# Shaping a nanobody against an ester cyclase

A tryptophan, with its broad aromatic ring, sits on a helix of an ester cyclase from Saccharothrix coeruleofusca. Leucines and an arginine follow it, and loops rich in glycine lie nearby. What does such a surface want from a nanobody?

Target sequence: MAQPAVPSIVEGLTAGQREAVEKLYRGVAGEFDLLDEAVTPNWSDIPAAPGQAPGPDGVKPQFAKFHQVFQDVSVTIHEVVGANGRAAVRAEIRASFTGEWMGVVGTGRECVIPIHEFHHFDGDRIATSWHMEDWLGWLRQVGTTGFTIS

Starting nanobody: QVQLVESGGGLVQAGGSLRLSCAASGRGVRLVDMGWFRQAPGKERESVAAIEVGSGTTHYADSVKGRFTISRDNSKNTVYLQMNSLKPEDTAVYYCAAIVVSIANPNLVKLYWGQGTQVTVSS

The two are predicted to dock like this:
Amino acid sequence: MAQPAVPSIVEGLTAGQREAVEKLYRGVAGEFDLLDEAVTPNWSDIPAAPGQAPGPDGVKPQFAKFHQVFQDVSVTIHEVVGANGRAAVRAEIRASFTGEWMGVVGTGRECVIPIHEFHHFDGDRIATSWHMEDWLGWLRQVGTTGFTIS
Amino acid sequence: QVQLVESGGGLVQAGGSLRLSCAASGRGVRLVDMGWFRQAPGKERESVAAIEVGSGTTHYADSVKGRFTISRDNSKNTVYLQMNSLKPEDTAVYYCAAIVVSIANPNLVKLYWGQGTQVTVSS
């Protein structure tokens, strides 16, 4: 039952930039108002969902859809590496999968979705993010019987 | 936008063989995994065999190891299930399944299912 510690590797970021990173992931976890403090009004979230507007106002509906499908969402930041107004983040989402996502209907079981992201800052706010989630690994774990037969 | 079409099912006597085929089609996607599942009446759907498209690595359920072989024709996006030494317990609807990734957005993955093909093994 060990809970990962908050990451300590935040070299090359200002205190404000570190705070923006933390607020972004708390926003993913459901504190949507923190997104207004974390990202710029024209924040570019790459790739964008179809129809997603720039900035926090564009992403909040997307996170709301996620929270309709996944319950008890928490985000753990495992590692942050910063340099020259940029950050690379390794984190994970834990949640109960209750809705329908990517062709799979959830049964309420807990799942883990690893995420890796790069961010560029404008001052102490995130202006651009490139995100990747291990949705393939997730799908292999939560599919009807899954493809993982070993 | 992805379509999976199974063929090759039918009635066969115990000890016999069948070969199932599944052809995948779709634009703007890349196949990652393909596989076969089966569902007998009153039972949950269970995995049978799978192949990872990139590596060619295959996986089998214990109940079919040594009897079933999954293979893929790279030129046609088609996967096959060669079923030998069939038993009445193998009677089920067999479904092809595929995991695909959008070429334009690699965060978009999805599991697709075929319509199924009946395999009946008589004693």

Every structure and outcome here is computed, and none has been measured at the bench. Positions run sequentially along each chain, without antibody numbering. The starting design, which the model cannot place reliably, is the current lead until a variant surpasses it.

## V to P at position 109

What does proline do in the binder's CDR3 loop? It is predicted to boost binding, and this variant becomes the current lead. A defined pose appears, with P109 against target M102, W135, L136 and L139. Its ring may both stiffen the loop and suit this hydrophobic patch.

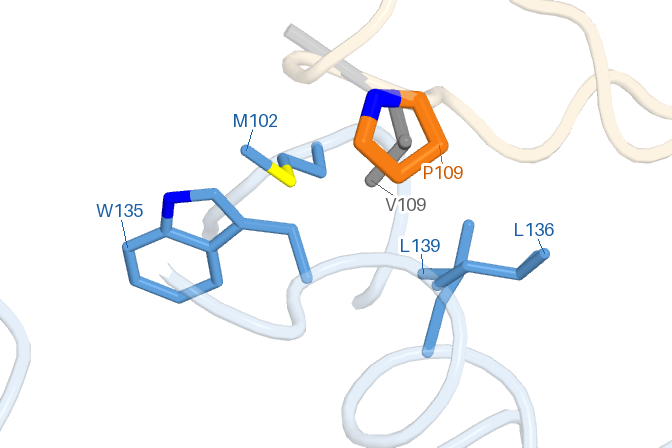
V to P at position 109 beside target M102, W135, L136 and L139, with the old side chain gray, the new one orange and target residues blue. Throughout, dashed lines are the polar contacts of just the one model drawn; some don't hold up in repeat predictions, and the text doesn't count them.

## G to A at position 35, A to E at position 98, N to A at position 107

How do one CDR1 swap and two CDR3 swaps fare together? Predicted binding diminishes sharply. Binder N107 rests on target M132 beforehand, while G35 and A98 make no lasting contact. Afterward no reliable pose remains, and no single swap can be blamed.

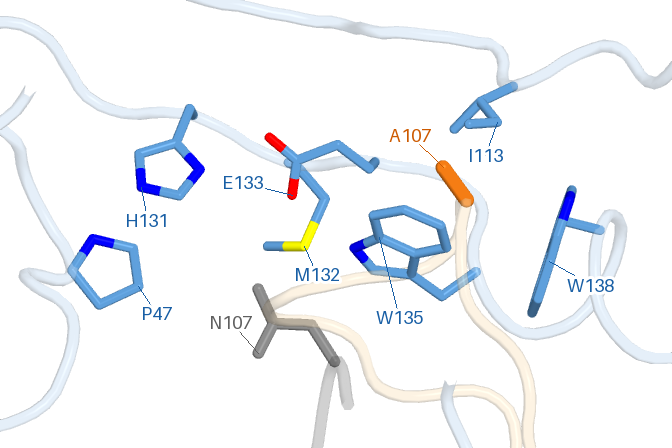
N to A at position 107, overlaid on the earlier pose, near target M132, W135 and their neighbors.

## A to V at position 98

Does a larger hydrophobic residue matter here in CDR3? Predicted binding hardly moves, so alanine stays. Neither residue touches the target consistently.

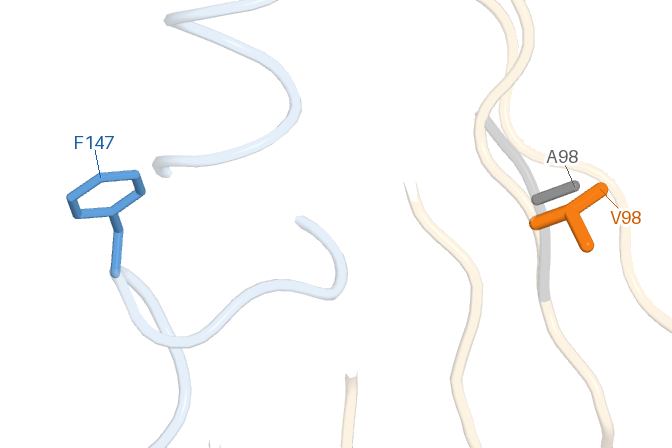
A to V at position 98, with target F147.

## D to S at position 33

What happens with serine at this CDR1 position? The swap is predicted to diminish binding greatly. Binder D33 forms a salt bridge with target R140 and lies against F147. Neutral serine cannot supply that charge pairing, which may be why the pose becomes uncertain.

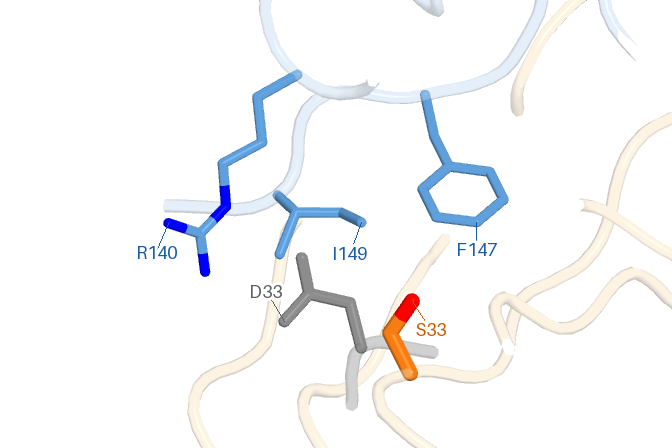
D to S at position 33, with target R140, F147 and I149.

## L to E at position 111

How does an acid fare late in CDR3? Predicted binding drops steeply, and no dependable pose survives. Binder L111 nestles against target V104 and L139, while its backbone hydrogen-bonds to that of M102. Burying a charge among those nonpolar side chains is probably costly.

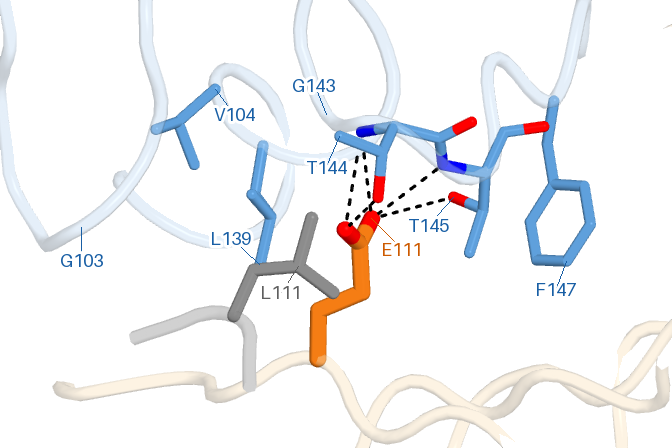
L to E at position 111, with target V104, L139 and surrounding residues.

## V to F at position 32, P to V at position 109, K to Y at position 110

What comes of two aromatics and a return to valine? Together they are predicted to diminish binding severely. In the current lead, V32 meets target L136, P109 covers the hydrophobic patch, and K110 lies along M102 and G103. The variant has no trustworthy pose. Losing proline is a plausible cause, though the aromatics may contribute.

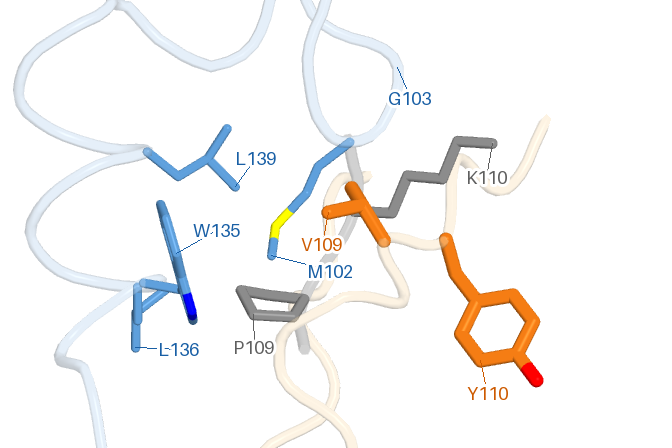
P to V at position 109 and K to Y at position 110, with target M102, G103, W135, L136 and L139.

## D to P at position 33

How does proline fare in CDR1? A large loss of binding is predicted, with no settled pose. Like serine, proline removes the charge that pairs with target R140, and it may also distort the loop.

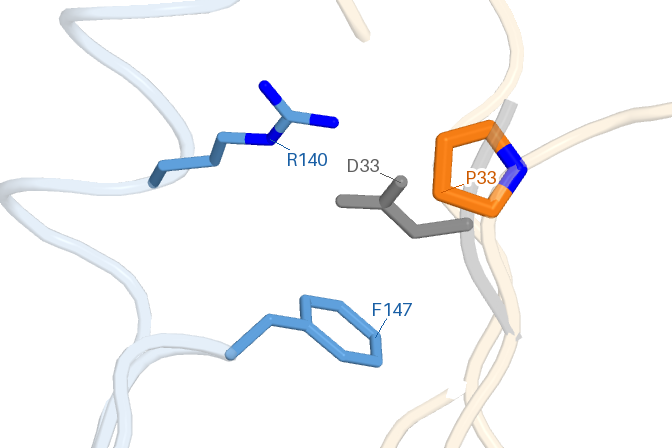
D to P at position 33, overlaid on the earlier pose, with target R140 and F147.

## L to Q at position 108

Does a polar residue change things at this CDR3 position? Predicted binding holds level, and leucine is kept. Either side chain only grazes target M102. Binder F37 also loses contact with target T145, at no evident cost.

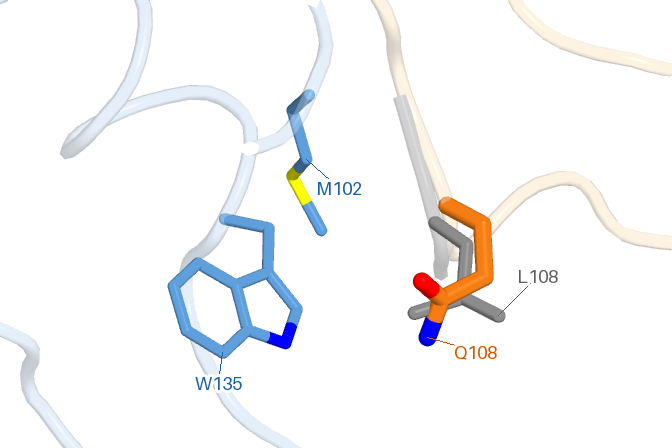
L to Q at position 108, with target M102 and W135.

## L to M at position 111

What about an unbranched hydrophobic chain? Methionine is predicted to boost binding and joins the current lead. The pose shifts: M111 keeps the backbone bond to target M102 and the contact with V104, but trades L139 for G103, G143 and T144. Binder W113 gains a hydrogen bond to the backbone of target G103, while binder F37 leaves T145. Methionine's flexibility may permit this seating.

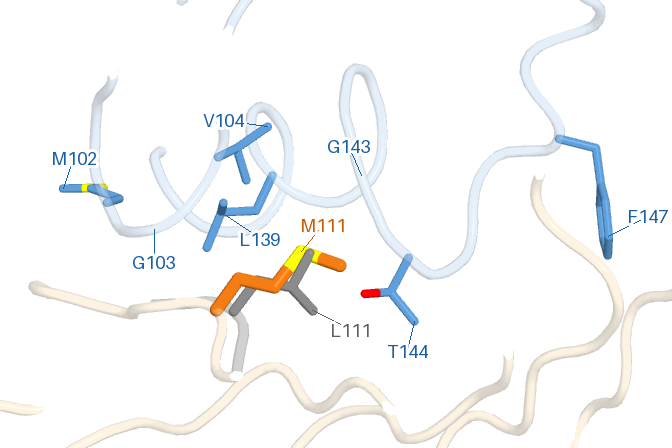
L to M at position 111, with target M102, G103, V104, G143, T144 and nearby residues.

## K to R at position 110

Does the choice of basic residue matter in CDR3? The model predicts essentially unchanged binding, so lysine remains. Both long side chains lie along target M102 and G103.

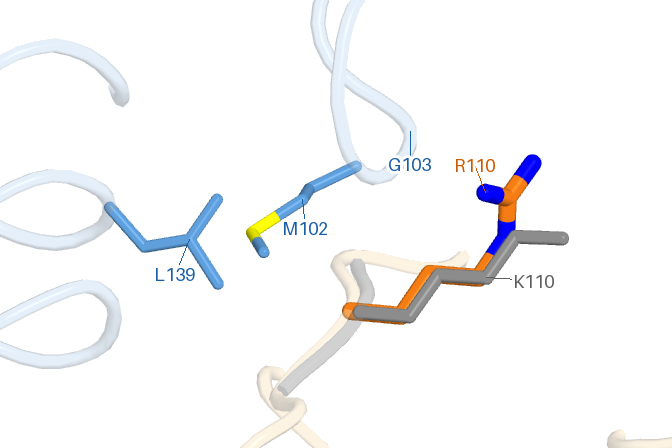
K to R at position 110, with target M102, G103 and L139.

## M to F at position 111

And an aromatic ring in place of methionine? It is predicted to diminish binding. Binder F111 touches target V104, L139 and G143, but the backbone bond to M102 disappears, as does binder K110's packing on M102. The rigid ring may push the loop out of register.

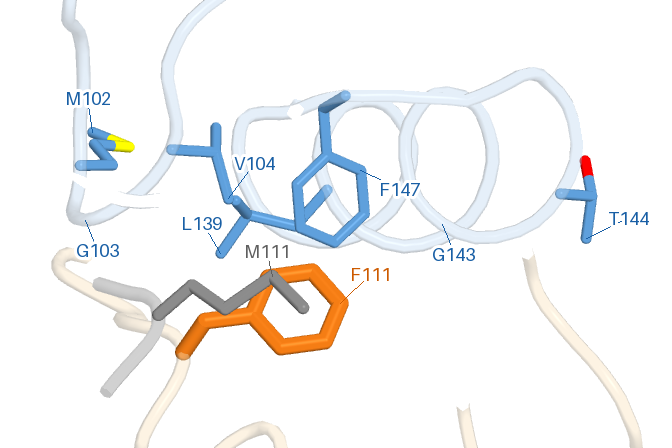
M to F at position 111, with target M102, V104, L139, G143 and nearby residues.

## A to L at position 97

What does extra bulk do at the base of CDR3? Predicted binding diminishes. Binder A97 brushes target T144, whereas leucine makes no lasting contact. So small a difference does not readily explain the loss.

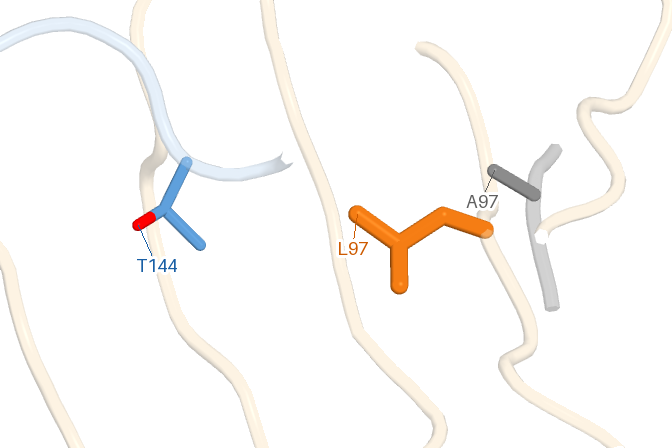
A to L at position 97, with target T144.

## D to G at position 33

What if this CDR1 side chain goes altogether? Binding is predicted to fall drastically, and the pose becomes unreliable. In the current lead, D33 pairs with target R140 and also touches and hydrogen-bonds to T145. Glycine offers no side chain for either.

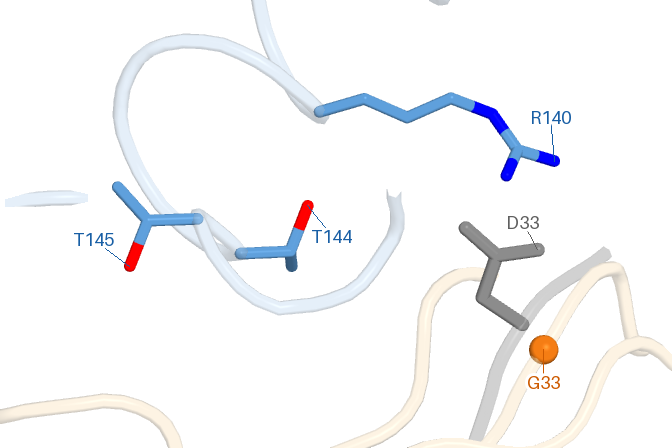
D to G at position 33, with target R140, T144 and T145.

## E to Q at position 52, N to Q at position 107, K to R at position 110

How do three conservative swaps in CDR2 and CDR3 add up? They are predicted to boost binding, and all are carried forward. Binder Q52 settles against target R140, where E52 only skims R140 and T145. Q107 retains the contact with target M132, and R110 those with M102 and G103, while binder M111 loses T144. Arginine alone makes little difference, which hints at the glutamines, but neither is tested separately.

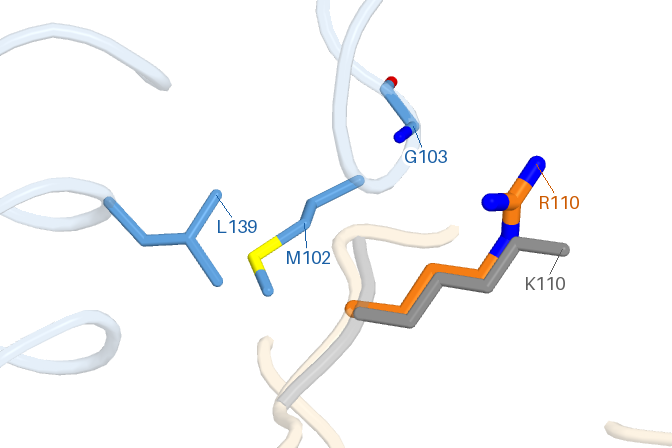
K to R at position 110, with target M102, G103 and L139.

## M to I at position 111

How does isoleucine compare? It is predicted to diminish binding markedly. The backbone bond to target M102 survives, but the side chain moves from V104 and G143 to G103 and L139. Branching next to the backbone may fit poorly, so hydrophobicity alone seems insufficient.

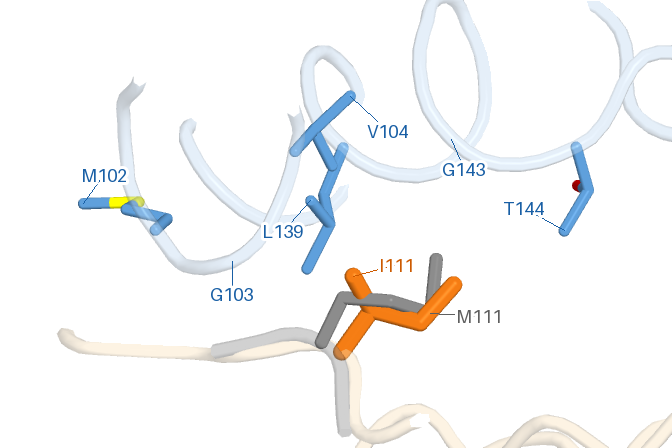
M to I at position 111, with target M102, G103, V104, L139, G143 and T144.

## D to R at position 33, P to Y at position 109, R to K at position 110

What follows from a charge reversal, an aromatic and a return to lysine? Predicted binding plunges, leaving no credible pose. Binder R33 might repel target R140, and tyrosine replaces the proline that sits on the hydrophobic patch. Lysine, previously tolerated along target M102 and G103, is the least likely cause, though the effects cannot be separated.

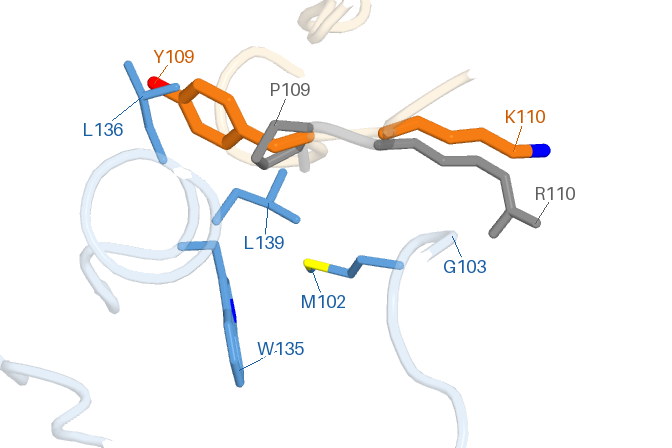
P to Y at position 109 and R to K at position 110, overlaid on the earlier pose, with target M102, G103, W135, L136 and L139.

## R to G at position 110

What does glycine do here? The model expects it to diminish binding heavily. Packing on target M102 and G103 gives way to faint contact with M102 and L139. Binder I99, Q107 and P109 also lose their contacts with target L136, M132 and M102, respectively, suggesting that the whole loop loosens.

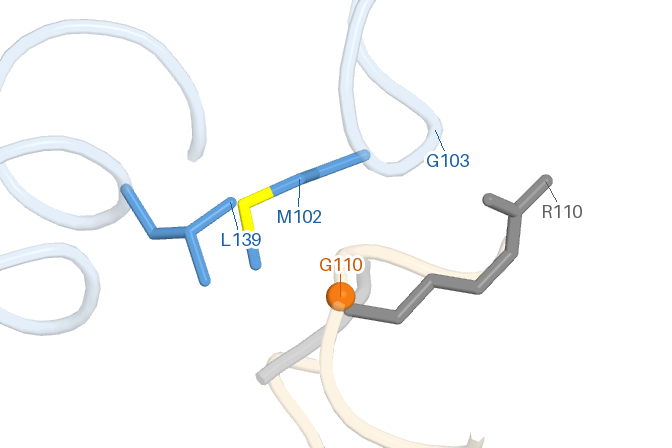
R to G at position 110, with target M102, G103 and L139.

## I to V at position 99

Does one carbon matter in CDR3? Removing it is predicted to diminish binding, so isoleucine stays. Binder I99 presses against target L136 and L139, which the shorter valine hardly reaches.

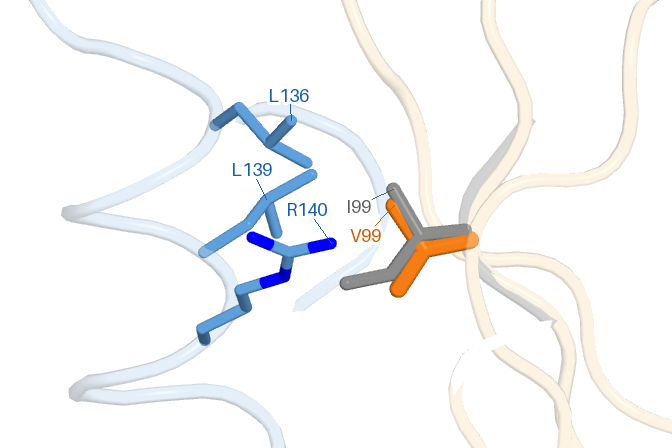
I to V at position 99, with target L136, L139 and R140.

## What this target wants

The best design carries Q52, Q107, P109, R110 and M111. It is predicted to bind far better than the start, with moderate confidence in the modelled interface.

Final nanobody: QVQLVESGGGLVQAGGSLRLSCAASGRGVRLVDMGWFRQAPGKERESVAAIQVGSGTTHYADSVKGRFTISRDNSKNTVYLQMNSLKPEDTAVYYCAAIVVSIANPQLPRMYWGQGTQVTVSS

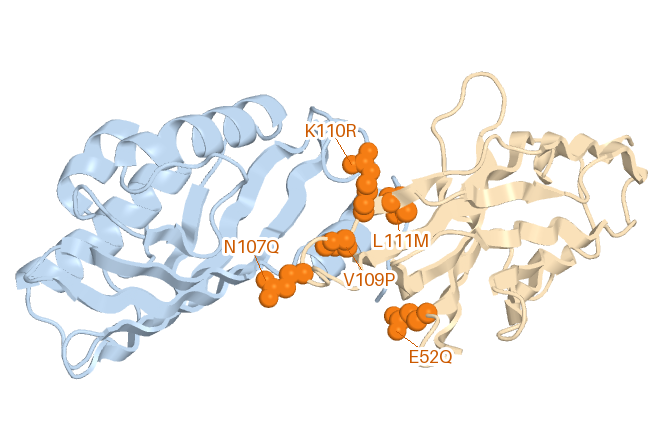
The final complex, with the target pale blue, the binder pale orange and side chains that differ from the start as orange spheres.

The predictions favor close nonpolar packing on target M102, W135, L136 and L139, supplied by binder P109 and I99, with V32 alongside. They favor aspartate at binder position 33 opposite target R140, a long side chain such as lysine or arginine at 110, and flexible methionine at 111, whose backbone bonds to target M102.

Binder Q52 and Q107 add contacts with target R140 and M132. The framework takes part too, though it is never varied: F37 meets target G143 and T144, E44 forms a salt bridge with target R109, and W113 bonds to the backbone of target G103.

Binder positions 98 and 108 tolerate valine and glutamine, respectively. The predictions argue against removing the acid at 33, enlarging 97, shortening 99, placing glycine at 110, or putting glutamate, phenylalanine or isoleucine at 111.